Here is the target, a response regulator transcription factor from Dyadobacter, or possibly one domain of it: MLDNYKTSKKRDLLTPRQNEIARYLIQGLCTSFIAEKTGLHISTISTFKSAIFQKLGIDNVLKLKQILEADEN

And here is the 72-residue minibinder we started from: SSLSAKTWLSILKKAFKDIEEESKKGKYTVKDLEKKMNYILESIDDDNVEIKAIVRKKFEEIIAKKIAAENN

Structure prediction before any mutation:
Amino acid sequence: MLDNYKTSKKRDLLTPRQNEIARYLIQGLCTSFIAEKTGLHISTISTFKSAIFQKLGIDNVLKLKQILEADEN
Amino acid sequence: SSLSAKTWLSILKKAFKDIEEESKKGKYTVKDLEKKMNYILESIDDDNVEIKAIVRKKFEEIIAKKIAAENN
């Protein structure tokens, strides 16, 4: 199961800013903190979260964490 | 592969609505709006040139309305 993530460089699908938001998400930071850090509205962060999940074909932060951490090895 | 233009437009519709509403309340300076625009542009895949153009045009409209309101 996890080996599928090692053979695809899915992090290359994300822009640097998408990666930044994704990394905040896997750290467990709340959307209000991410909104403050990025200067975006909270609803915009929630929308980008959904877009990142759709782009990667996932439905939760644990899968996001697996993708990001696997690609860095 | 990048997100489709349809998906980006759906994402941006909500963001534009929210930013425009807060801007009408006087929450953002022109510099604040430019920083928000740049962050959004940097979040969009580089090959989505059409979507980036839509973002720039929308922020230009928001900023122009703000400046016009301040002048009268």
């Amino acid at each position: 199961m996890l080996d599928n993530y090692k053979t695809s460089k899915k992090r290359d699908l994300l822009t640097p800013r998408q990666n930044e938001i994704a990394r905040y998400l896997i750290q467990g930071l709340c959307t209000s903190f991410i909104a403050e850090k990025t200067g975006l509205h909270i609803s915009t962060i929630s929308t980008f979260k959904s877009a990142i999940f759709q782009k990667l074909g996932i439905d939760n932060v644990l899968k996001l964490k697996q993708i990001l951490e696997a690609d860095e090895n | 592969s990048s997100l489709s233009a349809k998906t980006w437009l759906s994402i941006l519709k909500k963001a534009f609505k929210d930013i425009e509403e807060e801007s009408k309340k006087g929450k953002y300076t022109v510099k604040d709006l430019e920083k928000k625009m740049n962050y959004i542009l940097e979040s969009i895949d580089d090959d989505n040139v059409e979507i980036k153009a839509i973002v720039r045009k929308k922020f230009e409209e928001i900023i122009a309305k703000k400046i016009a309101a301040e002048n009268n």

The site we will be looking at was mostly helical, taking in the target's Arg17 and Gln18 and a stretch from Ser43 to Lys55, with Thr15, Leu40 and His41 on loops. All the structures and outcomes were computed, and none was measured. Each design was compared with the best so far, which I'll call the baseline.

## Design 1: I11M and S43N

When it came to I11M in the binder's first helix and S43N in its second, predicted binding got worse. Neither this design nor the starting binder could be placed on the target with confidence, so I have no contacts to explain it.

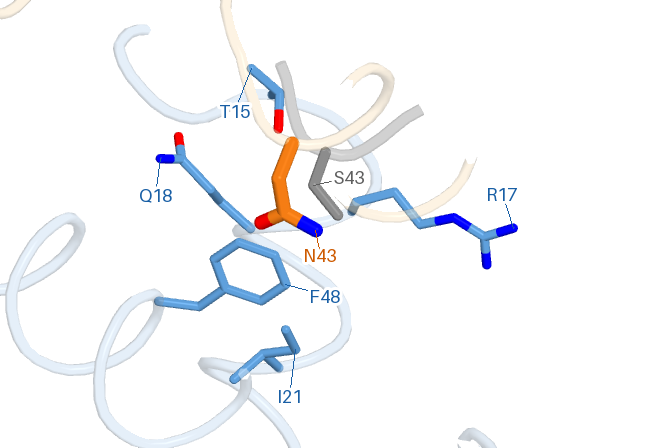
S43N near the target's Arg17, Gln18 and Phe48, with the old side chain gray, the new one orange and target residues blue. The close-ups each come from a single predicted structure, whose polar contacts are dashed; the discussion ignores those that don't recur across predictions.

## Design 2: E42T

Given E42T, in helix 2, the binder was expected to bind worse. The substitution removed a negative charge, but the placement remained too uncertain to say whether that mattered.

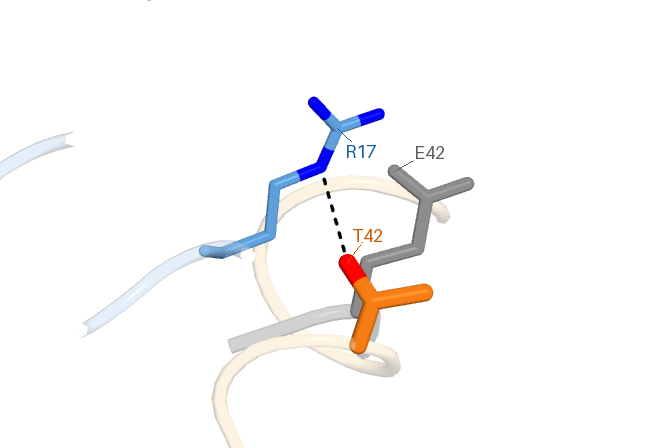
E42T beside the target's Arg17.

## Design 3: K14M

With K14M, in helix 1, the modeled binder appeared to bind less tightly. A charged side chain became a greasy one, again with no dependable interface to interpret.

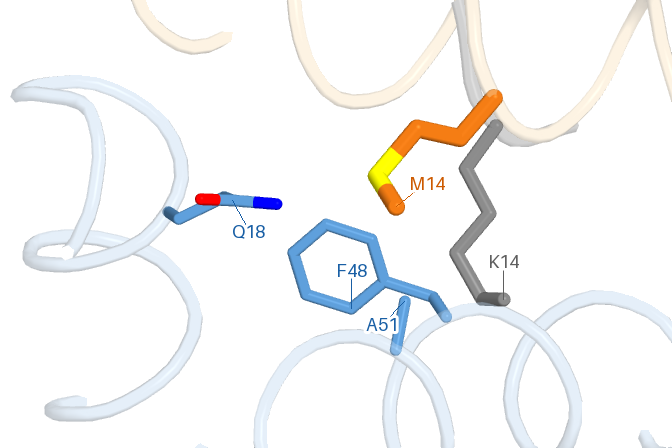
K14M near the target's Gln18, Phe48 and Ala51, with the old binder laid onto the new pose.

## Design 4: L3V

Next we modeled L3V, in the opening loop, and it appeared to leave binding about the same. The shorter side chain did not settle the binder's position, and the starting sequence remained the baseline.

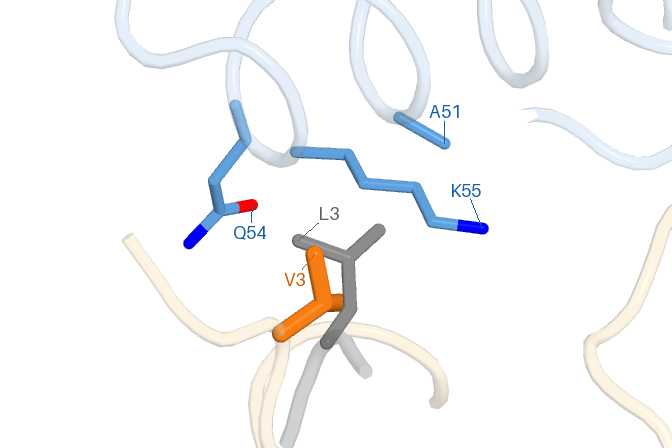
L3V near the target's Ala51, Gln54 and Lys55, with the old binder overlaid on the new pose.

## Design 5: I11M, K36Y and I40M

The substitutions were I11M, K36Y and I40M, and the predicted hold was tighter. Now we had a credible pose. In helix 1, Met11 lay against the target's Ser50 and Ala51 and made a backbone hydrogen bond to Thr47. In helix 2, Tyr36 covered the target's Leu40 and His41, while Met40 reached Thr44 and Phe48.

Flexible methionines and a broad ring plausibly suited this uncharged surface, though I can't credit any one of them. All three entered the baseline.

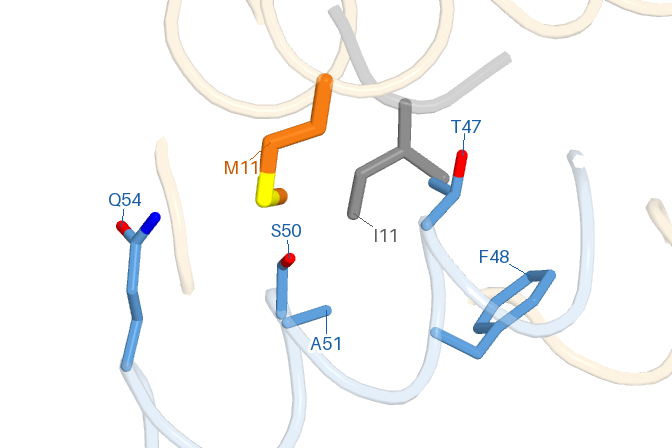
I11M among the target's Thr47, Ser50 and Ala51.

## Design 6: L3I

As for L3I, predicted binding got better. Leu3 had rested on the target's Ala51 and Lys55, and Ile3 kept both while adding Gln54. Branching nearer the backbone may have fitted that helix surface more closely. We carried it forward.

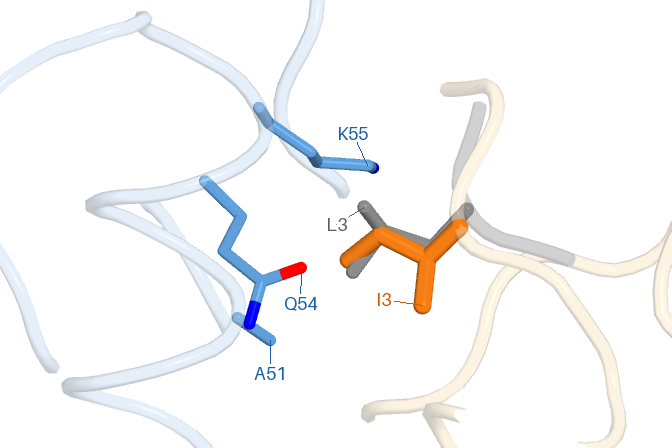
L3I against the target's Ala51, Gln54 and Lys55.

## Design 7: Y39E

Given Y39E, the binder was expected to bind far worse. From helix 2, Tyr39 had spanned the target's Arg17, Gly39 and Leu40, whereas glutamate touched only Leu40. The pose shifted, and the binder's Met11 lost its hydrogen bond to Thr47.

You might have expected an acid to pair with that arginine, but no salt bridge appeared. The ring's broad surface was probably what this spot needed.

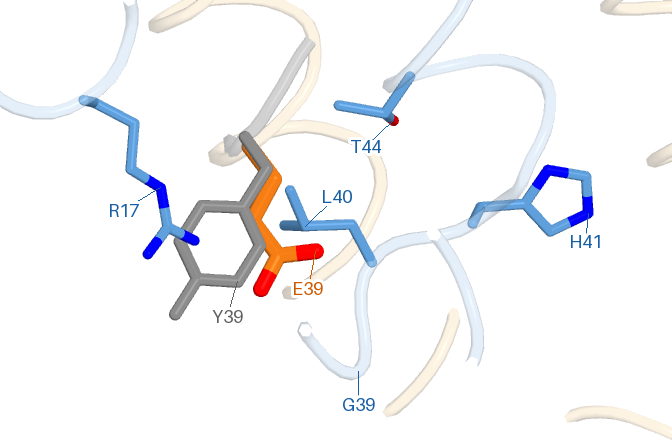
Y39E near the target's Arg17, Gly39 and Leu40, with the old binder laid onto the new pose.

## Design 8: D18N

With D18N, in helix 1, the modeled binder appeared to bind far less tightly. Asn18 kept the aspartate's hydrogen bond to the target's Ser43 and now touched His41. But the binder's Ile19, Glu22 and Tyr28 all lost contacts with that histidine, even as Tyr36 gained hydrogen bonds nearby. My inference is that the acid helped hold the arrangement around His41 together.

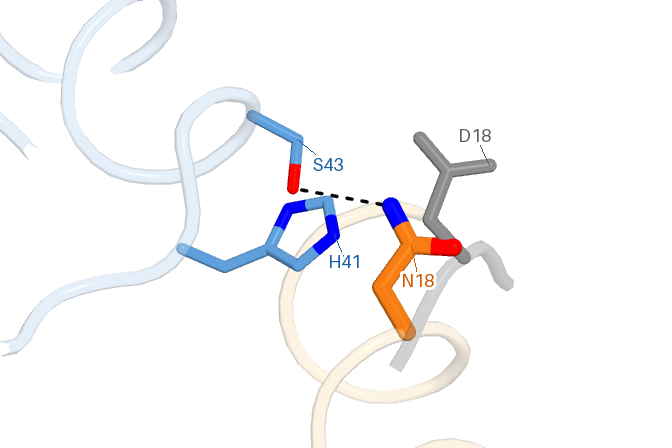
D18N beside the target's His41 and Ser43.

## Design 9: S43N

Here we modeled S43N alone, and it appeared to enhance binding. The binder's Ser43 had touched the target's Phe48 and made backbone hydrogen bonds to Thr15 and Gln18. Asn43 kept the Phe48 and Gln18 contacts, and its amide added hydrogen bonds to Gln18 and the backbone of Thr47. Next door, the binder's Glu42 took over the bond to Thr15 and met Arg17.

Those gains apparently outweighed some lost packing around Phe48, and Asn43 joined the baseline. Remember that it had fared worse alongside I11M in design 1, so its value may have depended on an established interface.

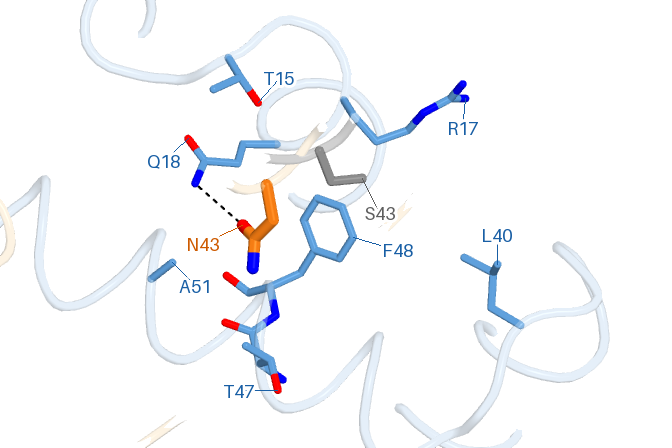
S43N among the target's Gln18, Thr47 and Phe48.

## Design 10: M40I and N43Q

The substitutions were M40I and N43Q, and the predicted hold was much looser. Met40 had been lying on the target's Thr44 and Thr47, while isoleucine touched Phe48 instead. The longer Gln43 reached the backbone of Arg17 but lost the side-chain bonds to Gln18 and Thr47. Either change in reach could have been responsible.

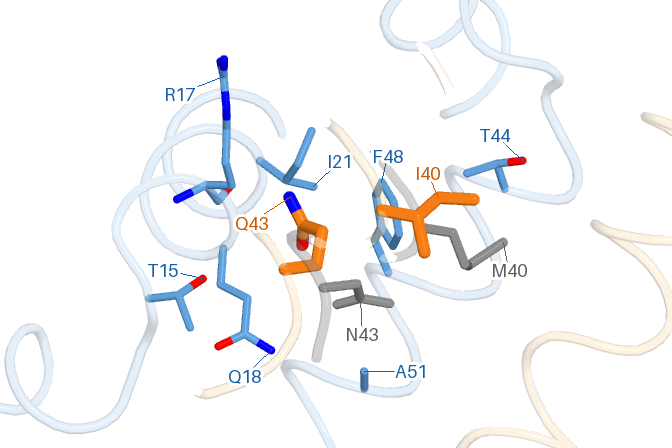
N43Q and M40I near the target's Arg17, Gln18, Thr44 and Phe48.

## Design 11: I3V and Y28Q

When it came to I3V and Y28Q, both in loops, predicted binding got better. Val3 kept only the target's Ala51, letting go of Gln54 and Lys55. Gln28 just grazed His41, where tyrosine had packed and made a hydrogen bond. So the contacts don't explain this gain, but both substitutions went into the baseline.

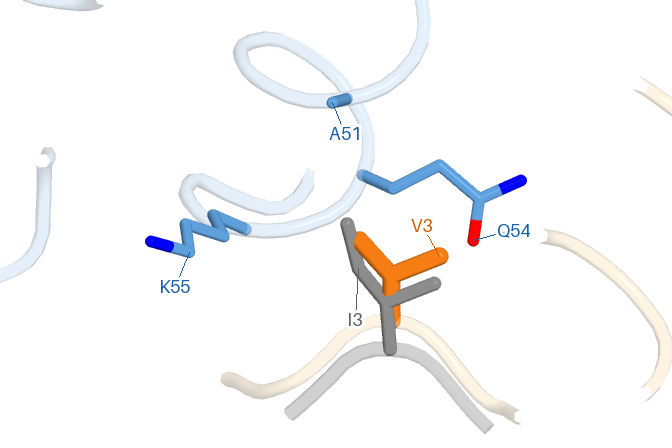
I3V beside the target's Ala51, Gln54 and Lys55.

## Design 12: V3R and M40H

Given V3R and M40H, the binder was expected to bind far worse, and it no longer had a reliable pose. Val3 had sat on the target's Ala51, and Met40 on Thr44 and Thr47. Arginine may have been unwelcome near the target's Lys55, or histidine too rigid to replace methionine.

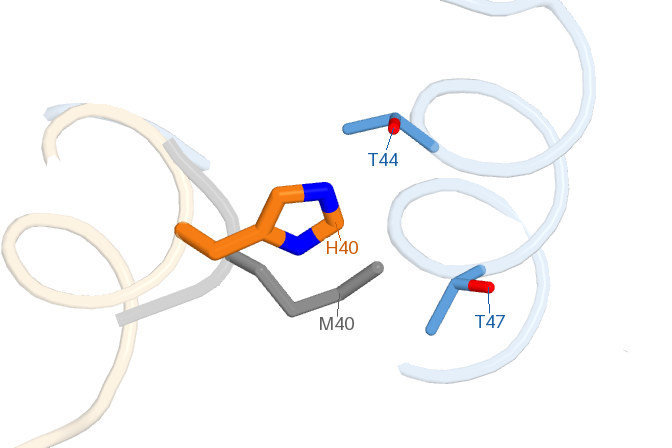
M40H near the target's Thr44 and Thr47, with the variant laid onto the baseline's pose.

## Design 13: I19V, K35R and Y36E

With I19V, K35R and Y36E, the modeled binder appeared to bind far less tightly. Val19, in helix 1, still touched the target's His41. In helix 2, Arg35 exchanged lysine's hydrogen bond to the Thr38 backbone for one to Gly39 and left Leu40. Glu36 kept the tyrosine's partners and added hydrogen bonds to Thr44 and the His41 backbone.

Meanwhile, the binder's Glu22 lost its bond to His41. The new bonds may not have repaid that loss, or the cost of putting a charge where a ring had been.

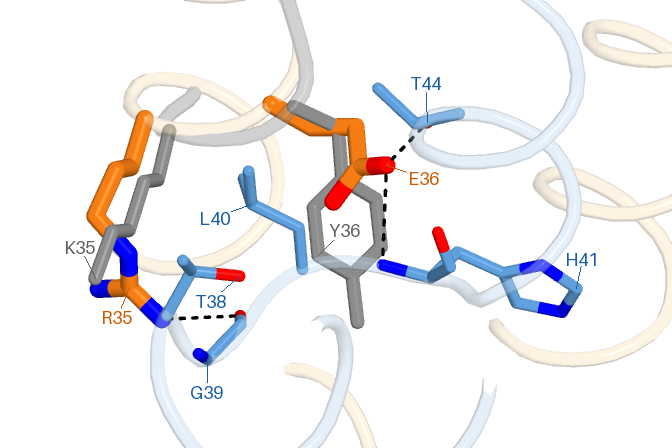
Y36E and K35R near the target's Thr38, Gly39, Leu40, His41 and Thr44.

## Design 14: T7I, Y36H and I44V

We then modeled T7I, Y36H and I44V, which appeared to impair binding greatly. Ile7, in helix 1, leaned more fully on the target's Gln54. His36 still met Leu40 and His41, and the binder's loop residue 44 still only brushed Thr15. The binder's Val3 did leave Ala51, but these contacts hardly account for so large a drop.

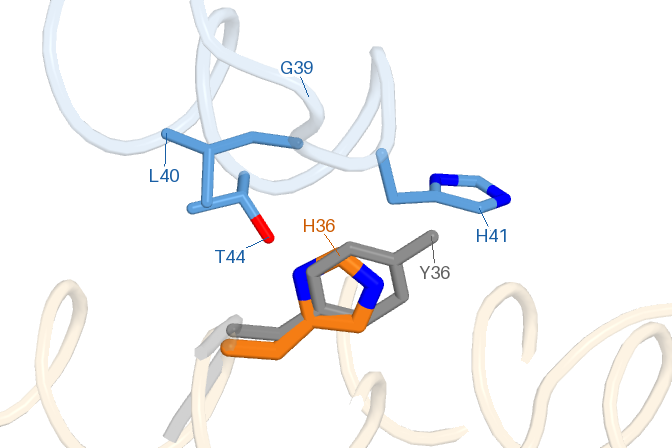
Y36H against the target's Leu40 and His41.

## Design 15: S1I, D18A and K35Y

The substitutions were S1I, D18A and K35Y, and the predicted hold was much looser, with no trustworthy placement. Ser1 had scarcely reached the target, but Asp18 had bonded to its Ser43, and Lys35 to its Thr38 backbone. I suspect the missing aspartate, given design 8, though it wasn't isolated here.

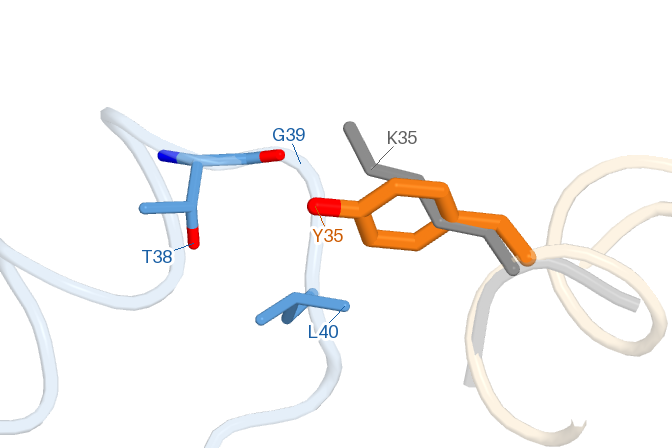
K35Y near the target's Thr38, Gly39 and Leu40, with the variant overlaid on the baseline's pose.

## Design 16: A15R and E22Q

As for A15R and E22Q, both in helix 1, predicted binding got far worse, and the pose became uncertain. Ala15 had skimmed the target's Ser43 and Thr47, perhaps leaving little room for arginine. Glu22 had hydrogen-bonded to His41, and a neutral amide may have been a poorer partner.

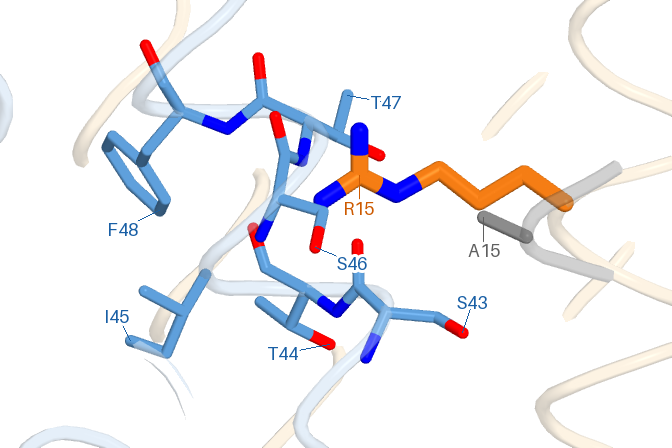
A15R near the target's Ser43, Thr44 and Thr47, with the variant laid onto the baseline's pose.

## Design 17: S1Q, D18N and D45N

Given S1Q, D18N and D45N, the binder was expected to bind far worse and could not be placed reliably. Ser1 had been peripheral, but Asp18 had bonded to the target's Ser43, and Asp45, in a loop, had formed a salt bridge with Lys55. D18N had already been costly alone, and neutralizing Asp45 may have added to the damage.

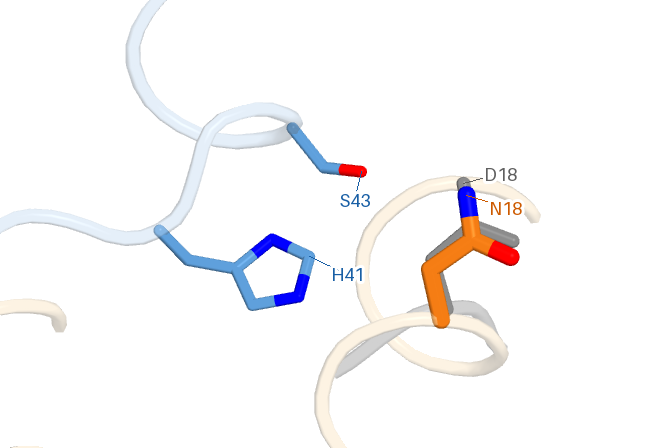
D18N near the target's His41 and Ser43, with the variant overlaid on the baseline's pose.

## What the predictions favored

The best binder overall was design 11, with a confident interface and far better predicted binding than the start: SSVSAKTWLSMLKKAFKDIEEESKKGKQTVKDLEKYMNYMLENIDDDNVEIKAIVRKKFEEIIAKKIAAENN

Relative to the starting sequence, it carried L3V, I11M, Y28Q, K36Y, I40M and S43N.

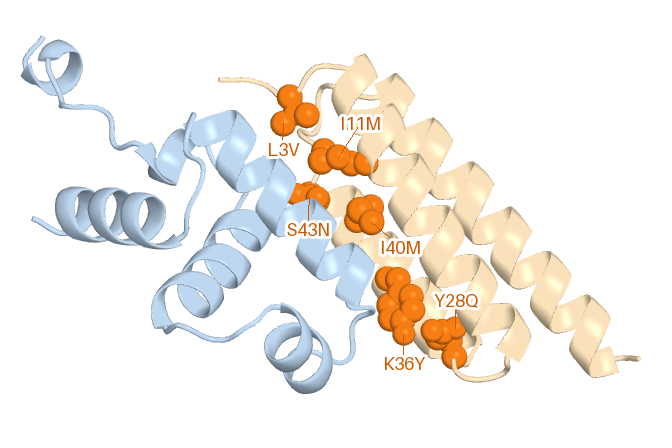
The final complex, with the target pale blue, the binder pale orange and the side chains that differ from the start as orange spheres.

So what did this target want? The predictions favored tyrosines at binder positions 36 and 39, covering the target's Leu40, His41, Arg17 and Phe48. They favored methionine at 11 against Ser50 and at 40 against Thr44 and Thr47, with a compact hydrophobic residue at 3 beside Trp8 on the target's Ala51.

Among polar residues, the single substitutions supported the binder's Asp18 facing the target's Ser43, and its Asn43 facing Gln18. The final model also paired the binder's Glu22 with His41, Lys35 with the Thr38 backbone, Glu42 with Arg17 and Asp45 with Lys55.

The clearest things to avoid were trading the ring at binder position 39 for an acid and neutralizing Asp18. Replacing Tyr36 or Met40, or putting arginine at 3 or 15, also fared badly in the predictions, though always in company with other substitutions.